# Shaping a nanobody against molybdopterin synthase

The target is the catalytic subunit of molybdopterin synthase from Thermoplasmatales, an enzyme of molybdenum cofactor biosynthesis. The site spans two helices and the neighbouring strands and loops, mixing charged side chains with methionines and aromatic rings.

Target sequence: MINTYVEITEKDINPLDLINRVRRPDAGAIVTFEGTVRNDSDGVRVTALYYEAYKEMAEMQIADLIDEAKKKYNILDAAVCHRIGLVGLTEDSVVISVSSAHRSSAFEACRYIIDTIKERVPIWKRDILENGNGSWH

Starting nanobody: QVQLQESGGGLVQPGGSLRLSCAASGFTFSSYDMYWVRQAPEKGLEWVSTIRSDGSKTYYKDSVKGRFTVSRDNAKNTLYLQMNSLKPEDAAQYYCATPLKDNTDYDYRGQGTQVTVSS

This is the structural model for those sequences.
């Protein structure tokens, strides 16, 4: 049974694909998080974000993180897709879907996964400002 | 101020060994995962290995698995990379790095140390 999906991609993310990857007869809950690009960074207008990652490292660390979440929160499946390259306003930079028998495990695991990605996984982003300039964050 | 200083590079024959060190200061070393990356001429940065903040888990790029061993000494604020069975394709500038989240969503790297493998 395939119960872990991780992708680092330049392509647009389809959240429904991730939702369907974690859908199971024994799951009573699916929780999905979408990280989207908004038009503001610390008071400055942003038109896009640019992401870079060490792809192989990010994939391995996220896969291991999903395994940790499965053990810690007793979830059924999880799927993570993170973009690299240029991500425009309102587009998804990351989508996470988690399935579990009951809703509390799915919420806790989804939160743990996104927080831990931001803490540990080396994915850079750079704001693309309204005037076309940007700085790495 | 965050500082990372790599050392231990050099010239080695294929099949030989080197041990790289990375001295860290300016942050709480024991709280952060650490990793090694490398760059060969005219190529981009390539991830090599990662070690968890407490040393409990290590990760390796497939092409170095079984040949390289990453370790850390949190009492000495030092990261290590033991490189055995070196191949010509391992020749590169090696950097230690950390994804410090306090300041940004990007990593900090040192100046690097050169590894050269020649027959």
């Amino acid at each position: 049974m395939i119960n872990t999906y991780v992708e680092i991609t330049e392509k647009d993310i389809n959240p429904l694909d991730l939702i369907n990857r974690v859908r199971r007869p024994d799951a009573g809950a699916i929780v999905t998080f979408e990280g989207t690009v908004r038009n503001d960074s610390d008071g400055v207008r942003v038109t896009a974000l640019y992401y870079e990652a060490y792809k192989e490292m990010a994939e391995m660390q996220i896969a291991d993180l999903i395994d940790e979440a499965k053990k810690k929160y007793n979830i059924l499946d999880a799927a993570v897709c993170h973009r690299i390259g240029l991500v425009g306003l309102t587009e998804d930079s990351v989508v996470i879907s988690v399935s579990s028998a009951h809703r509390s495990s799915a919420f806790e695991a989804c939160r743990y996964i996104i927080d831990t990605i931001k803490e540990r996984v080396p994915i850079w982003k750079r704001d693309i400002l309204e005037n076309g300039n940007g700085s790495w964050h | 101020q965050v500082q990372l200083q790599e050392s231990g590079g050099g010239l080695v024959q294929p099949g030989g060994s080197l041990r790289l060190s990375c001295a860290a200061s300016g942050f709480t070393f024991s709280s952060y995962d650490m990793y090694w990356v490398r760059q060969a001429p005219e190529k981009g940065l390539e991830w090599v290995s990662t070690i968890r903040s407490d040393g409990s888990k290590t990760y390796y790029k497939d092409s170095v698995k079984g040949r390289f061993t990453v370790s850390r000494d949190n009492a000495k604020n030092t990261l290590y990379l033991q490189m055995n069975s070196l191949k010509p394709e391992d020749a590169a500038q090696y950097y230690c790095a950390t994804p410090l989240k306090d300041n940004t969503d990007y990593d900090y790297r040192g100046q690097g140390t050169q590894v050269t493998v020649s027959s």

Residues are numbered sequentially along each chain, not by an antibody scheme. Every structure here is predicted, and every outcome comes from comparing computed interfaces rather than from measurement.

In the starting model, the binder's Tyr35, Val37 and Trp47 gather around the target's Tyr54. CDR2, the second of the three binding loops, faces the helix bearing the target's Asp64 and Glu68, while CDR3 lies along the target from Lys118 to Trp124.

## CDR2 and CDR1 beside the helices

Q: Step 1 makes R52S, shortening an arginine in CDR2 to serine. What happens?

A: The modelled interface deteriorates. The binder's Arg52 forms salt bridges with the target's Asp64 and Glu68, although it also sits near the target's positive Arg120. Serine makes no lasting contact, and the binder's Lys57 stops resting against Asp64. Relieving the charge repulsion apparently does not make up for leaving this position out of reach of the target.

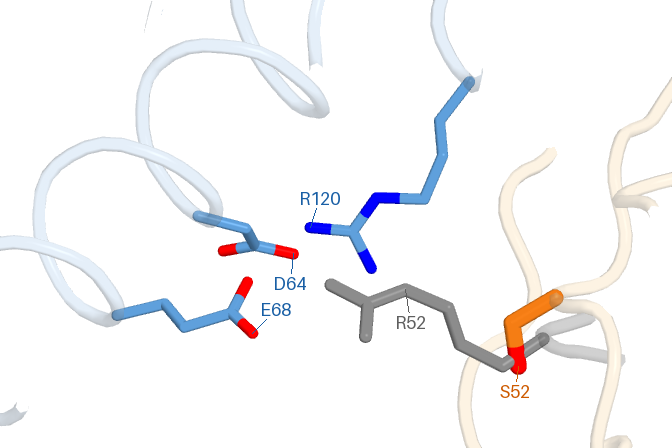
R52S near the target's Asp64, Glu68 and Arg120, with the old side chain in gray, the new one in orange and target residues in blue. Here and below, any dashes link polar atoms that lie close in one sampled model; only those that persist from model to model count as bonds in the text.

Q: How does Y59R, further along CDR2, fare in step 2?

A: It comes out behind in the prediction. The binder's Tyr59 lies against the target's Asp64 and hydrogen-bonds to it, whereas arginine makes a salt bridge there. The binder's Pro99 gains contact with the target's Arg120, but framework residues Lys61 and Asp62 lose their salt bridge and backbone hydrogen bond to the target's Glu56. A flexible charged chain may seat this region less well than a ring.

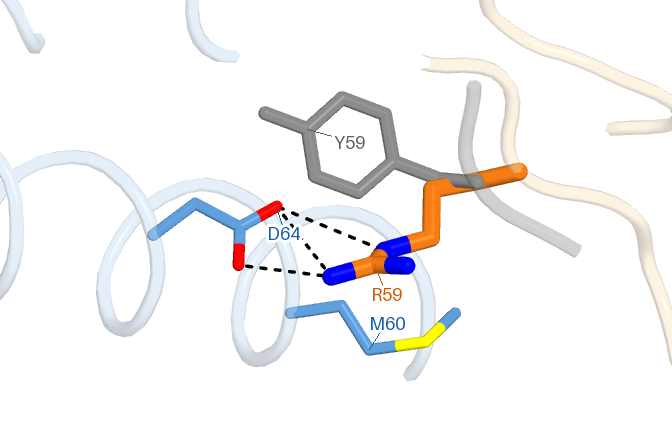
Y59R beside the target's Met60 and Asp64.

Q: Step 3 reverses a charge in CDR1 with D33K. What follows?

A: The result is a far poorer predicted binder. The binder's Asp33 only grazes the target's Gln61 and Arg120, yet with lysine the nanobody cannot be placed reliably. Repulsion from Arg120 is a plausible cause, though there are no trustworthy new contacts to confirm it.

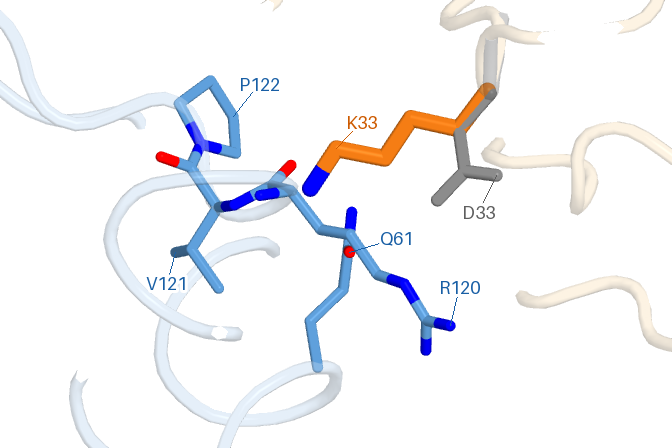
D33K laid onto the earlier design's pose, with the target's Gln61, Arg120, Val121 and Pro122.

## CDR3 and CDR2 across the site

Q: What does D107F, an aromatic ring in place of an acid in CDR3, do in step 4?

A: The design falls behind in the prediction. The binder's Asp107 hydrogen-bonds to the target's Tyr54 and leans on its Trp124. Phenylalanine might seem a natural neighbour for those rings, but the variant has no dependable pose. Its rigid, nonpolar bulk may fit badly here.

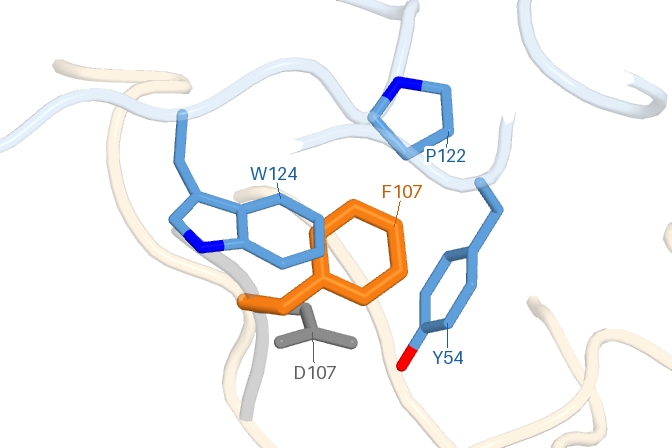
D107F with the target's Tyr54, Pro122 and Trp124.

Q: Step 5 puts tryptophan into CDR3 with K101W. How does it compare?

A: The prediction is about level, and the mutation is not kept. The binder's Lys101 runs along the target's Lys118 and Glu119, hydrogen-bonding to the Lys118 backbone. Tryptophan merely brushes Glu119, and the binder's Arg52 loses its salt bridge to the target's Asp64. The contacts do not explain why these losses cost so little.

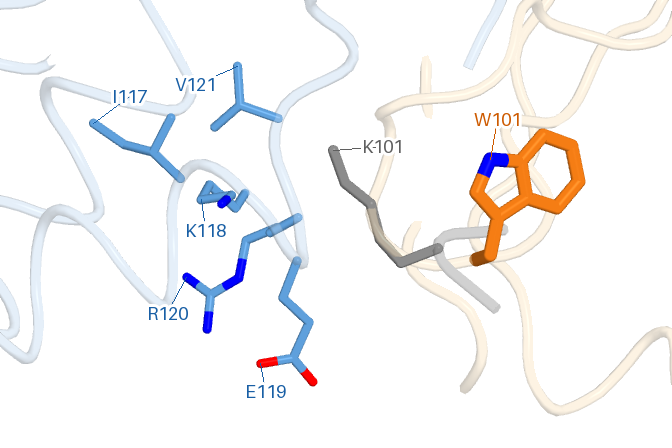
K101W alongside the target's stretch from Ile117 to Val121.

Q: Step 6 pairs Y59G in CDR2 with Y106D in CDR3. What is the effect?

A: The modelled interface deteriorates sharply. The mutations remove the rings that lie against the target's Asp64 and Trp124, respectively, and no reliable arrangement of the complex emerges. Lost packing is a likely cause, but the blame cannot be divided between the two.

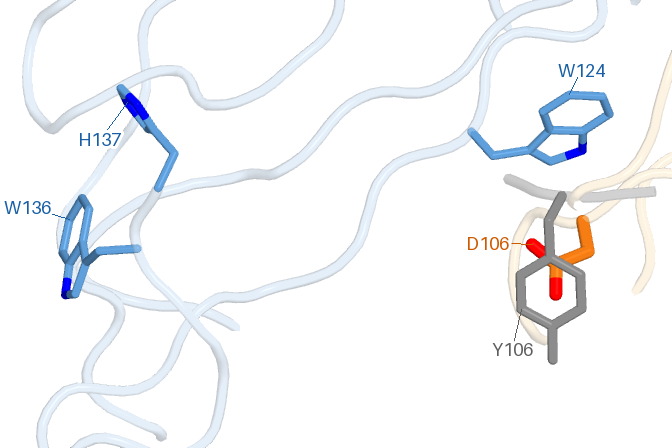
Y106D near the target's Trp124, Trp136 and His137.

Q: What happens in step 7, when D107G swaps the CDR3 aspartate for glycine?

A: Predicted binding is essentially unchanged, so the starting design stays the best so far. Glycine gives up the hydrogen bond to the target's Tyr54 and hardly reaches Trp124, while the binder's Asp62 loses its backbone bond to the target's Glu56. Since the aspartate seems dispensable, step 4 probably reflects what phenylalanine adds more than what it removes.

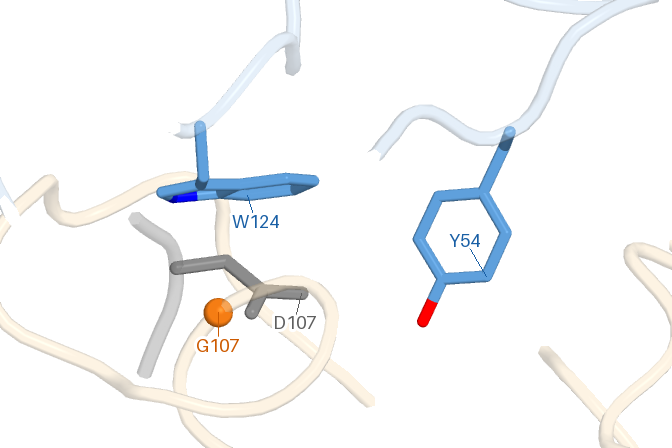
D107G with the target's Tyr54 and Trp124.

Q: Step 8 combines R52N in CDR2 and D107V in CDR3. Where does the pair land?

A: It lands behind in the prediction. Asparagine cannot form arginine's salt bridges to the target's Asp64 and Glu68, and a valine side chain cannot hydrogen-bond to its Tyr54. The new pose is too uncertain to read, and either mutation could be responsible.

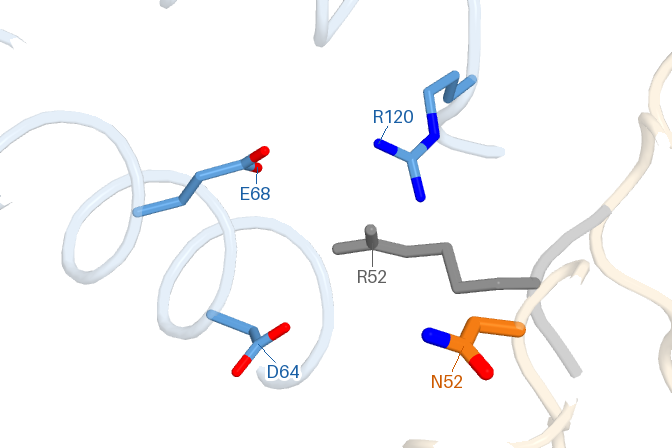
R52N with the target's Asp64, Glu68 and Arg120.

Q: And R52D in CDR2 with T104N in CDR3, in step 9?

A: This is a poorer predicted binder. Like serine, Asp52 has no stable partner, and the binder's Lys57 again loses its packing against the target's Asp64. Binder position 104 only skims the target, at His137 before and at Trp136 and His137 after. The binder's Asp33 gains a salt bridge to the target's Arg120, and its Asp105 meets His137, but these gains seem insufficient.

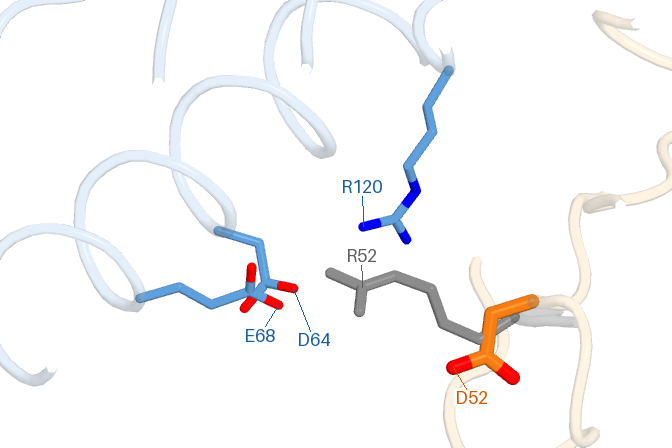
R52D with the target's Asp64, Glu68 and Arg120.

Q: Step 10 brings S53Y in CDR2 and P99V in CDR3. What do they do?

A: The modelled interface improves, and both mutations enter the best design so far. Where the binder's Pro99 rests on the target's Pro122, Val99 rests on Trp124, a suitable surface for a hydrophobic side chain. Neither serine nor tyrosine at binder position 53 holds a steady contact. The binder's Asp33 gains a salt bridge to the target's Arg120, while its Lys101 loses the bond to the Lys118 backbone. Valine offers the more direct explanation, but it is not tested alone.

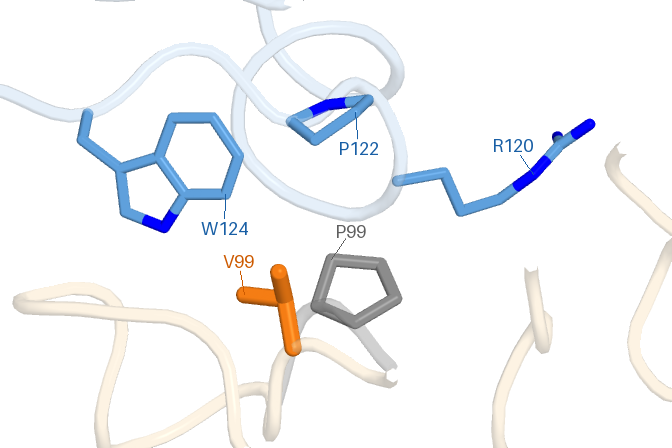
P99V among the target's Arg120, Pro122 and Trp124.

## Around CDR3 and the target's C-terminal end

Q: How does the design respond in step 11 to D105P, a proline within CDR3?

A: It comes out behind in the prediction. In the best design so far, Asp105 nestles against the target's Trp136 and His137 and hydrogen-bonds to the His137 backbone. Proline keeps none of this. The binder's Tyr35 shifts from the target's Tyr54 to Pro122, its Asp107 loses the bond to Tyr54, and its Asp33 loses the bridge to Arg120. Proline's constrained backbone may reshape the loop and disturb the wider fit.

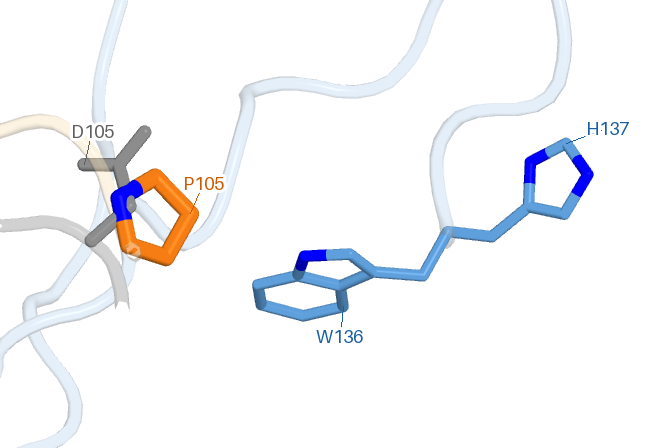
D105P beside the target's Trp136 and His137.

Q: Step 12 tries Y59P in CDR2 with D105G in CDR3. What is the outcome?

A: The variant is a much poorer predicted binder. The binder's Tyr59 covers the target's Met60, Gln61 and Asp64 and hydrogen-bonds to Asp64, whereas proline reaches only Met60. Gly105 scarcely meets the target's Trp124 and His137. Although the binder's Tyr106 picks up His137, its Asp33 loses the bridge to Arg120 and its framework loosens around the target's Glu56. Both mutations strip away contacts, so both may contribute.

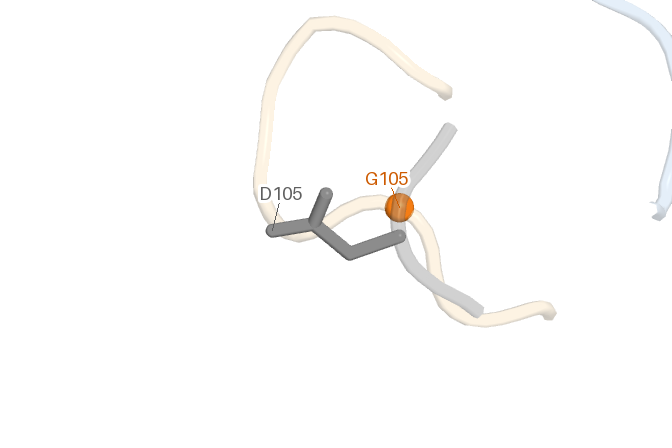
D105G, with the old binder laid onto the new pose and no target residue near enough to draw.

Q: What comes of the adjacent CDR3 mutations Y106H and D107E in step 13?

A: They come out ahead in the prediction and are carried forward. The binder's Tyr106 is by now only in glancing contact with the target's Trp124 and Trp136, and histidine has no steady partner. Glu107 preserves the hydrogen bond to the target's Tyr54 and the contact with Trp124, and also packs against Tyr54. The binder's Lys101 gains hydrogen bonds to the target's backbone at Val121 and Ile123, while its Asp33 and Asp62 lose their links to Arg120 and Glu56. Glutamate's extra reach may help, though the pair must share the credit.

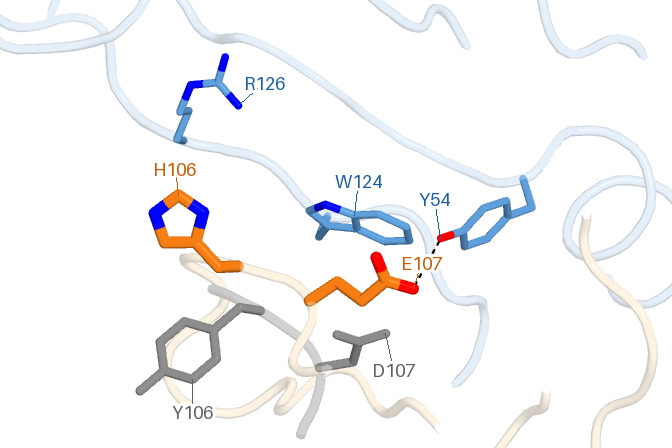
D107E and Y106H with the target's Tyr54, Trp124 and Arg126.

Q: Step 14 changes that CDR3 histidine with H106R. How does arginine do?

A: It gives a better predicted binder and is kept. Unlike histidine, the binder's Arg106 lies against the target's Trp136 and His137, and its backbone hydrogen-bonds to that of His137. The binder's Arg109 also gains a hydrogen bond to the target's Tyr54. Arginine's long chain and flat, charged tip suit aromatic surfaces, which may explain the gain.

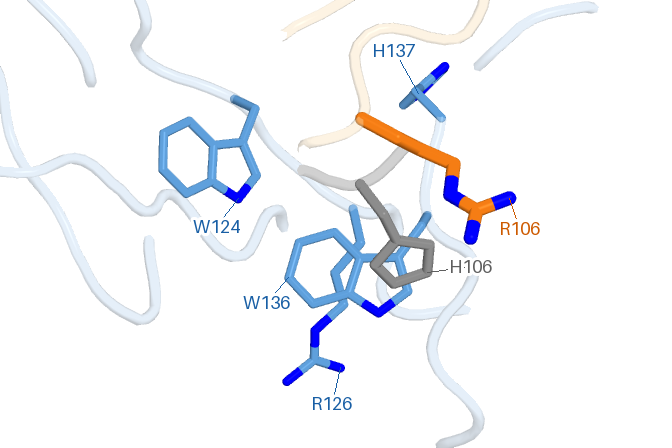
H106R with the target's Trp124, Arg126, Trp136 and His137.

## CDR2 and the charged helical surface

Q: Step 15 makes R52F, placing phenylalanine in CDR2. What happens?

A: The modelled interface improves, and the mutation stays. Just beforehand, the binder's Arg52 bridges to the target's Glu68 but presses against the like-charged Arg120. Phenylalanine gives up the bridge and keeps the Arg120 contact without the repulsion. The binder's Thr50 and Tyr59 now meet the target's Met57, and its Tyr35 meets Pro122, although Lys61 loses packing against the target's Glu56 and Arg109 its bond to Tyr54. Given how the serine, asparagine and aspartate variants fare, removing the positive charge seems to pay only when enough bulk remains to reach the target.

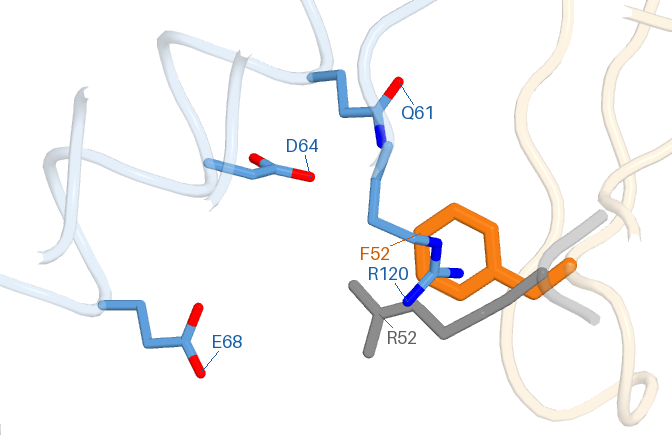
R52F with the target's Gln61, Asp64, Glu68 and Arg120.

## The whole interface

The best design overall carries R52F, S53Y, P99V, Y106R and D107E. It is a far better predicted binder than the start, and its interface is modelled with confidence.

Final sequence: QVQLQESGGGLVQPGGSLRLSCAASGFTFSSYDMYWVRQAPEKGLEWVSTIFYDGSKTYYKDSVKGRFTVSRDNAKNTLYLQMNSLKPEDAAQYYCATVLKDNTDREYRGQGTQVTVSS

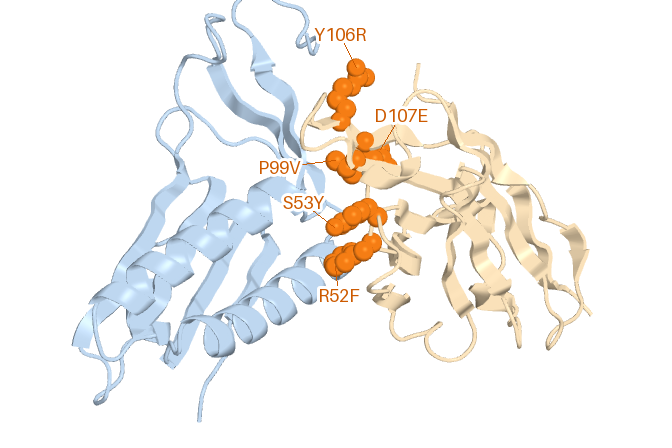
The final complex, with the target in pale blue, the binder in pale orange and side chains that differ from the start as orange spheres.

What does this target want? The predictions favor a binder whose Tyr35, Val37 and Trp47 cover the target's Tyr54, although these positions are never varied. Beside them, the binder's Tyr59 spreads along the helix from Met57 to Asp64, with Lys57 and Lys61 pairing with the target's Asp64 and Glu56. Around the target's Arg120, the favored arrangement is an acid at binder position 33 and a ring at 52, joined in the final model by Tyr53.

In CDR3, the favored design sets Val99 on the target's Trp124, Glu107 against Tyr54 and Trp124, and Arg106 on Trp136. Of these, only arginine's benefit is shown in isolation. The binder's Asp105 ends up against the target's Trp124, with a salt bridge to Lys125, while position 101 appears more tolerant, at least in the starting design.

The predictions argue against lysine at binder position 33, short polar side chains at 52, replacing the tyrosine at 59, proline at 105 and a bulky nonpolar group at 107.